Student: The target is the UPF0102 protein SAMN02745118_01398 from Halanaerobiales.

Target sequence: MMLSKQELGRLGEKLASKYLLKKEYQIIEQNYRCRLGEIDIIAYKDNYFIFVEVKAKQNQNFGLPQEEVDFRKQQKIQQVARYYISQNPDLNVDFRFDVIAILYQGDDDYQLSHLRNAFSVV

Starting nanobody sequence: EVQLVESGGGLVKPGGSLRLSCAASGFKLGVFRTAWFRQAPGKEREFVSAISMGGRTHYADSVKGRFTISRDNAKNSLYLQMNSLRAEDTAVYYCARPLNYSRSFSEEVYAYWGQGTLVTVSS

Tutor: All the structures and binding outcomes we discuss are computed predictions, not measurements.

Student: Numbering each chain sequentially, how does the binder change Gly30Leu rate: helps, hurts, or neutral?

Tutor: It is predicted to hurt badly. In the starting design, our reference, Gly30 of CDR1 hydrogen-bonds through its backbone to the target's Asn88. With leucine, no reliable bound arrangement emerges. Glycine fits tight spaces and unusual backbone shapes, so a side chain may crowd or distort this loop.

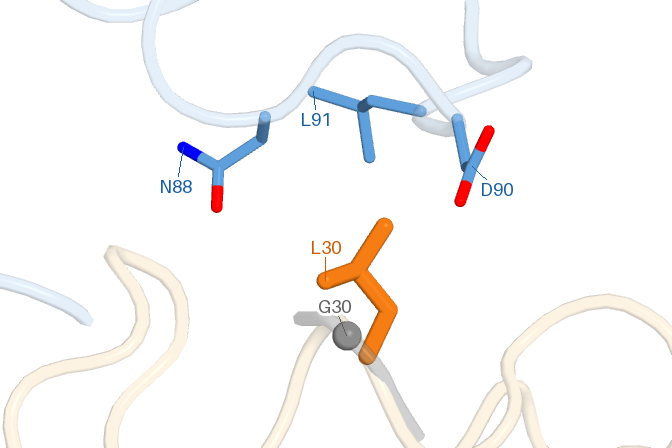
Gly30Leu near target Asn88, Asp90 and Leu91, with the old side chain gray, the new one orange and target residues blue. Dashes in these pictures mark polar contacts in a single prediction; the text goes by what most predictions agree on, which may be fewer bonds.

Student: Could you say whether Lys28Pro, also in CDR1, is favourable for binding?

Tutor: No, it is predicted to be unfavourable. The binder's Lys28 hydrogen-bonds to the target's Asn47 and the backbone of Asn92, and rests against Leu91. The proline candidate cannot be placed with confidence, plausibly because it lacks lysine's reach and hydrogen-bond donors.

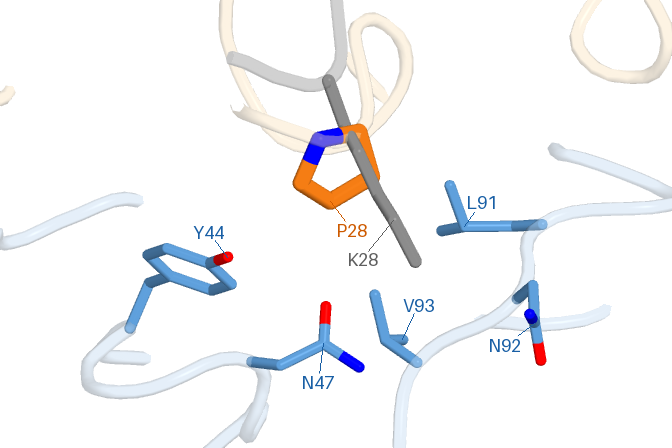
Lys28Pro beside target Asn47, Leu91 and Asn92.

Student: Is Asn100Tyr, in CDR3, expected to enhance or reduce affinity?

Tutor: It is expected to reduce it sharply. The binder's Asn100 forms a hydrogen bond with the backbone of target Ile27. How the tyrosine candidate sits is uncertain, but a large ring probably fits poorly where a short amide approaches the target's main chain.

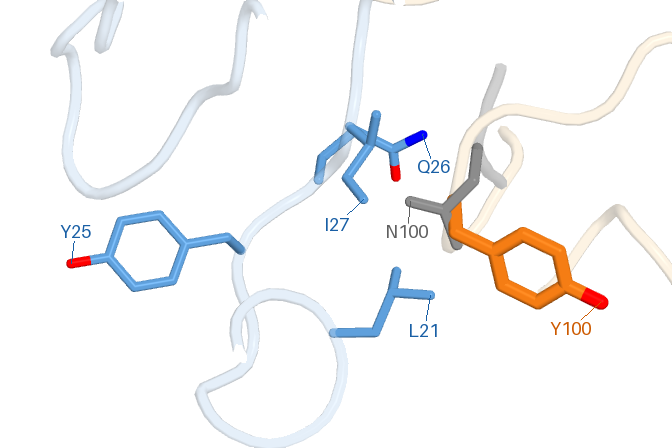
Asn100Tyr with target Leu21, Tyr25, Gln26 and Ile27.

Student: Is the Leu99Arg candidate a poorer binder than the reference?

Tutor: Yes, it is predicted to be poorer. Leu99 in CDR3 only grazes the target's Gln26, and arginine finds no lasting partner. Elsewhere, binder Met53 gains contact with target Leu91, so the contacts do not readily explain the decline.

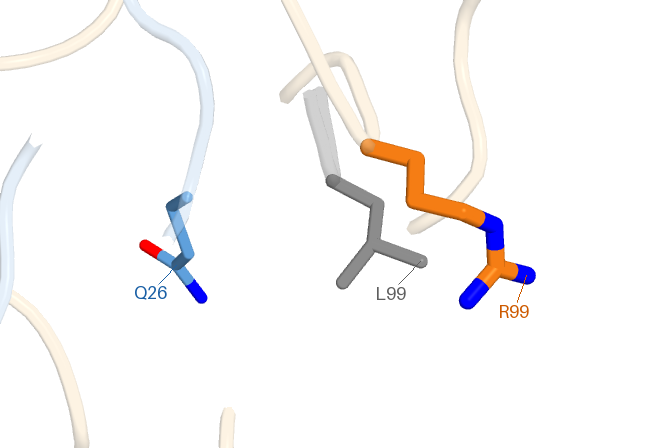
Leu99Arg next to target Gln26.

Student: How would you rate Gly30His in CDR1: helpful, harmful, or neutral?

Tutor: Very harmful to predicted binding. Glycine's backbone bond to target Asn88 gives way to a complex too uncertain to interpret. Histidine and leucine differ chemically yet both do badly, which suggests the trouble is bulk or lost backbone freedom.

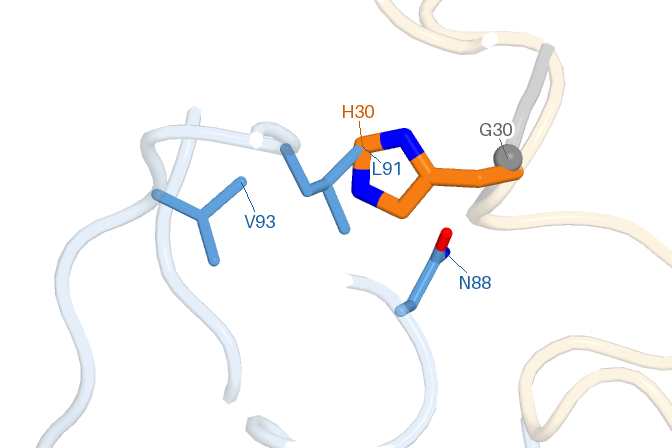
Gly30His laid onto the reference pose, with target Asn88, Leu91 and Val93.

Student: Is Lys28Tyr together with Met53Leu favourable?

Tutor: No, the pair is modelled as strongly unfavourable. In the reference, Lys28 bonds to target Asn47 and Asn92, while Met53 in CDR2 nestles against target Phe49, Tyr84, Ile85 and Asn88. The candidate has no dependable placement, and this comparison alone cannot divide the blame.

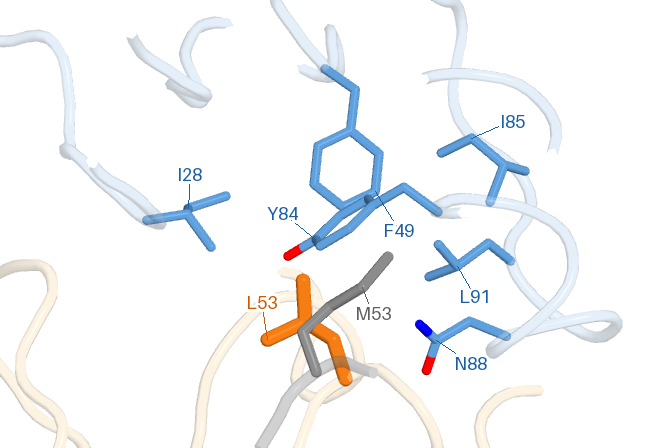
Met53Leu among target Ile28, Phe49, Tyr84, Ile85, Asn88 and Leu91.

Student: Should we expect Val31Trp with Gly55Asn to raise or lower affinity?

Tutor: Expect it to fall a long way. Val31 in CDR1 sits among the target's Ile28, Tyr44, Phe49 and Leu91, whereas Gly55 in CDR2 merely brushes target Gln87. No convincing complex emerges. Tryptophan may overfill valine's hydrophobic niche, though neither change is tested separately.

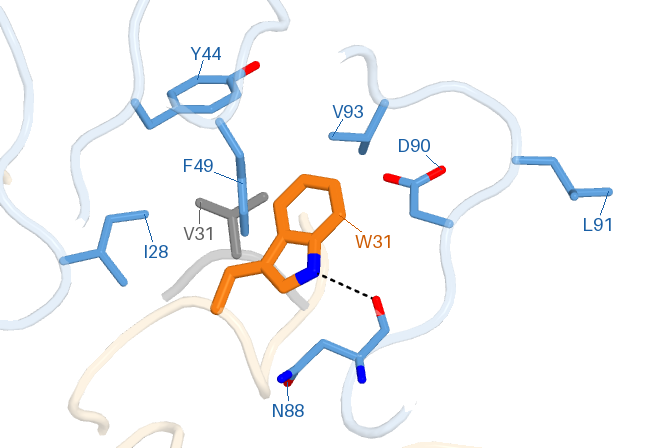
Val31Trp among target Ile28, Tyr44, Phe49 and Leu91.

Student: Does Tyr101Met make a poorer binder than the reference?

Tutor: Yes, a far poorer one in the prediction. Tyr101 in CDR3 pairs backbone to backbone with target Ile27 and lies along Ile27, Ile28 and Glu29 of that strand. Methionine leaves the binding geometry unresolved. It has the same backbone groups, so I infer that tyrosine's broad ring helps hold the pairing in place.

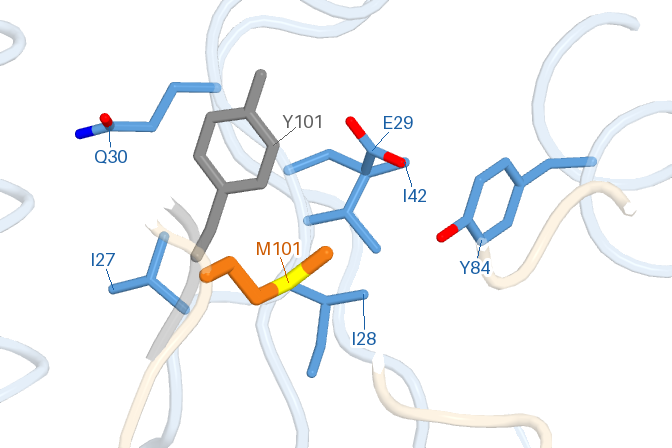
Tyr101Met laid onto the reference pose, with target Ile27, Ile28, Glu29 and Gln30.

Student: Does Met53Leu on its own help, hurt, or make no difference?

Tutor: It hurts predicted binding severely, and the binder's position becomes uncertain. Both residues are hydrophobic, but methionine's longer, unbranched chain may reach between target Phe49, Tyr84 and Ile85 in a way leucine cannot. This change could account for the earlier pair's decline, leaving the effect of Lys28Tyr unknown.

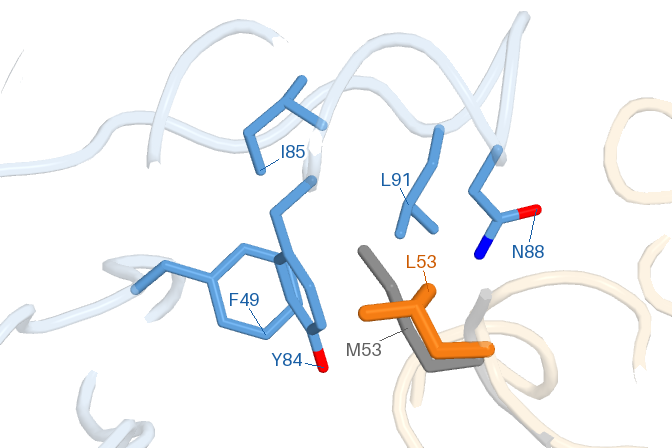
Met53Leu with target Phe49, Tyr84, Ile85, Asn88 and Leu91.

Student: Would Leu99Gln in CDR3 be a favourable change?

Tutor: Yes, it is predicted to be favourable, and this candidate becomes the reference. Glutamine, like leucine, only skims target Gln26. Binder Met53 picks up target Leu91, but it also does so with Leu99Arg, so that cannot explain the gain by itself. A neutral polar side chain may simply suit this lightly engaged position.

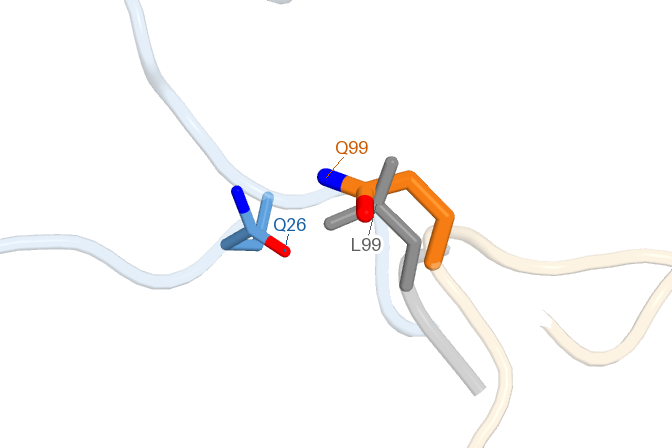
Leu99Gln next to target Gln26.

Student: On that reference, is Val31Asn expected to enhance or reduce affinity?

Tutor: It is expected to reduce it greatly. Valine's contacts with target Ile28, Tyr44, Phe49 and Leu91 are largely nonpolar, and asparagine yields no trustworthy complex. The two are similar in size, so the likely cost is burying an amide without adequate hydrogen-bond partners.

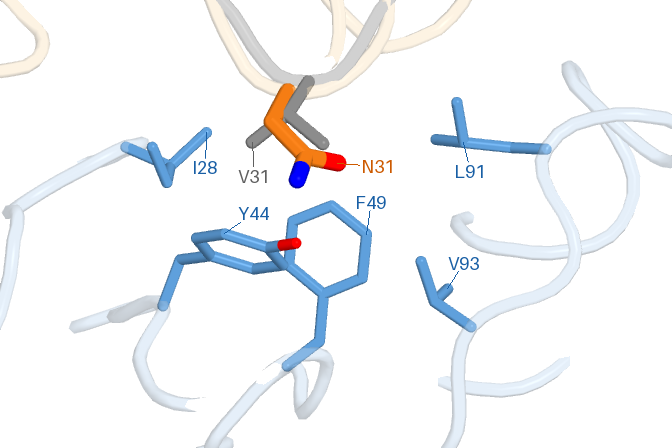
Val31Asn laid onto the reference pose, with target Ile28, Tyr44, Phe49 and Leu91.

Student: Is the candidate with Gly54Arg and Arg103Asp a poorer binder than the reference?

Tutor: No, it is predicted to bind better, and both changes carry forward. Gly54 in CDR2 hardly reaches target Gln87, while arginine forms a salt bridge with target Glu29 and leans on Tyr32, Tyr84 and Gln87. Position 103 in CDR3 makes no sustained contact before or after. The new contacts make Arg54 a plausible contributor, but its effect cannot be separated from the charge reversal at 103.

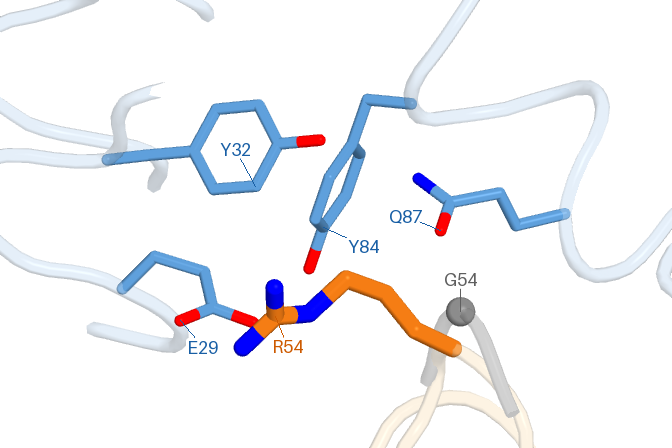
Gly54Arg with target Glu29, Tyr32, Tyr84 and Gln87.

Student: How does Lys28Gln in CDR1 rate: helps, hurts, or neutral?

Tutor: It hurts, according to the prediction. In the current reference, Lys28 hydrogen-bonds to target Asn47 and to the backbones of Leu91 and Asn92. Glutamine keeps only the Asn47 bond. Lysine's longer chain and charged tip seem better able to bridge these two target loops.

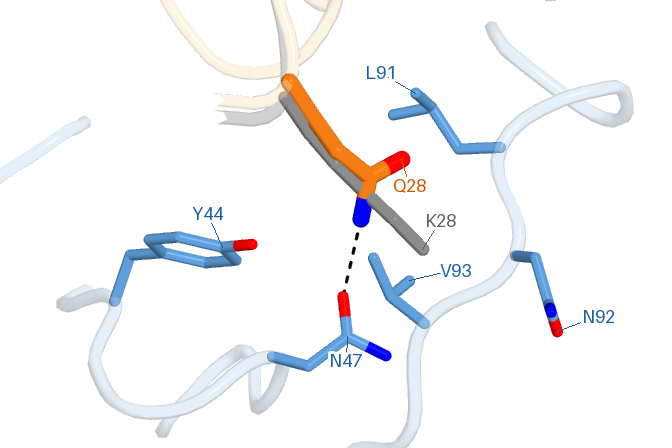
Lys28Gln beside target Asn47, Leu91 and Asn92.

Student: Could you say whether Arg54Pro in CDR2 is favourable?

Tutor: Yes, it is computed to be favourable, and Pro54 joins the reference. Proline stays against target Tyr84 and Gln87 but gives up Tyr32 and the salt bridge to Glu29, so the contacts alone do not explain the gain. Its ring may steady the loop, and a salt bridge can be worth little once the cost of shedding water is paid.

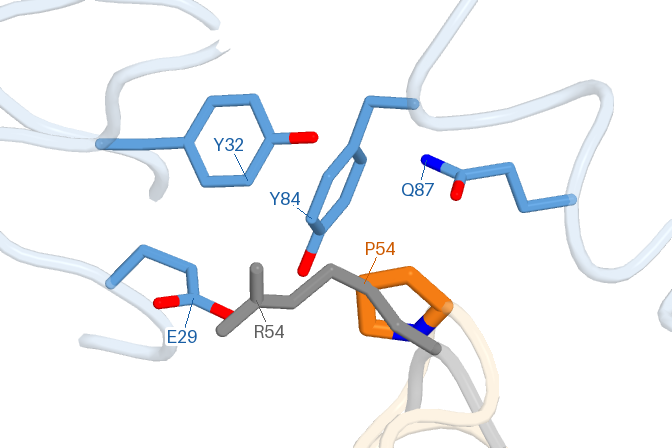
Arg54Pro with target Glu29, Tyr32, Tyr84 and Gln87.

Student: Is Pro54Asn expected to strengthen or weaken binding?

Tutor: It is expected to weaken it, so proline stays. Asparagine still touches target Gln87 but loses Tyr84. That fits a benefit from nonpolar contact with the tyrosine, which both arginine and proline offer, although greater loop flexibility could also matter.

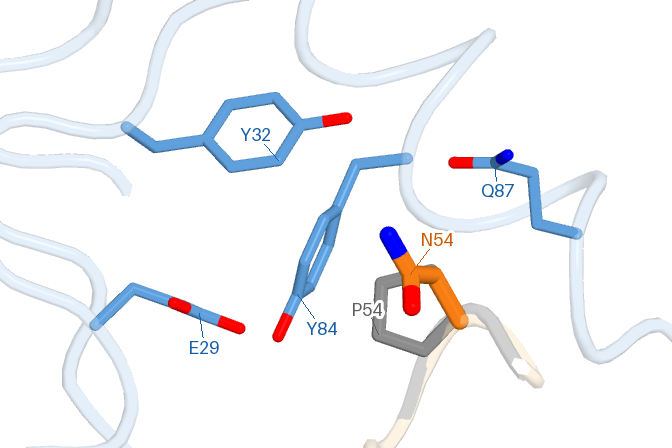
Pro54Asn with target Glu29, Tyr32, Tyr84 and Gln87.

Student: Do Phe32Thr and Asn100Tyr together give a poorer binder than the reference?

Tutor: Yes, a much poorer one as modelled. Phe32 in CDR1 lies against target Gln26 and Ile28; threonine hydrogen-bonds to Gln26 but loses that packing. Tyr100 keeps asparagine's contact with target Leu21 but not its bond to the Ile27 backbone, and binder Tyr101 loses its own backbone bond to Ile27. Disrupted strand pairing is a likely cause. Asn100Tyr is damaging alone in the starting design, so the share due to Phe32Thr is unclear.

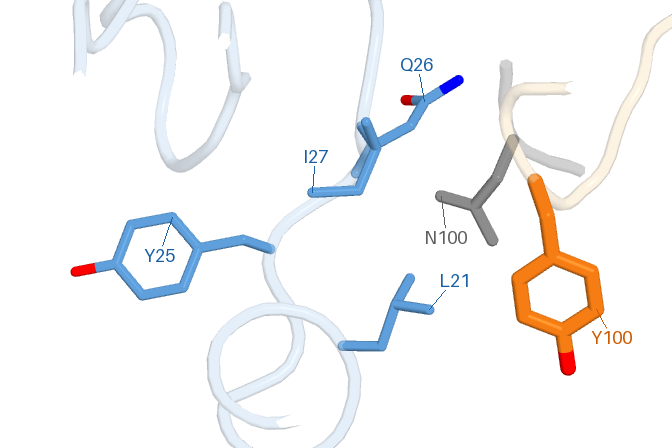
Asn100Tyr near target Leu21, Tyr25, Gln26 and Ile27.

Student: Which candidate ranks highest overall?

Tutor: The one that differs from the start by Gly54Pro, Leu99Gln and Arg103Asp. It is predicted to bind far better than the starting design, with a confidently modelled interface.

Its sequence: EVQLVESGGGLVKPGGSLRLSCAASGFKLGVFRTAWFRQAPGKEREFVSAISMPGRTHYADSVKGRFTISRDNAKNSLYLQMNSLRAEDTAVYYCARPQNYSDSFSEEVYAYWGQGTLVTVSS

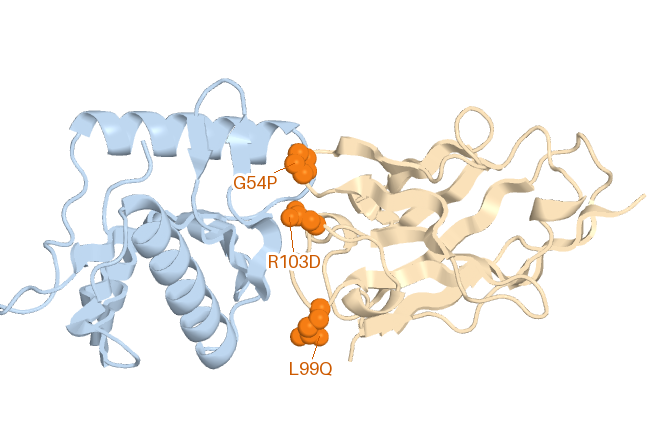
The whole final complex, with the target pale blue, the binder pale orange and side chains that differ from the start as orange spheres.

Student: What does this target want from a binder?

Tutor: The predictions favour closely fitted hydrophobic side chains flanked by hydrogen bonds, several to the target's backbone. Small, nonpolar Val31 sits among target Ile28, Tyr44, Phe49 and Leu91, and flexible Met53 reaches target Phe49, Tyr84 and Ile85. Phe32 covers target Gln26 and Ile28, though it is never changed alone.

Around that core, they favour long, positively charged Lys28 for the target's Asn47, Leu91 and Asn92, and glycine at binder position 30 beside target Asn88. In CDR3, compact Asn100 and aromatic Tyr101 hold the target strand at Ile27. Proline is the preferred residue among those tried at binder position 54, as is glutamine at 99, whose backbone bonds to target Gln26 in the final design. Asp103 is retained without evidence of a benefit of its own.

The predictions argue against bulk at binder positions 30 and 100, a polar or probably an oversized residue at 31, leucine at 53, arginine at 99, and giving up the lysine at 28 or the ring at 101.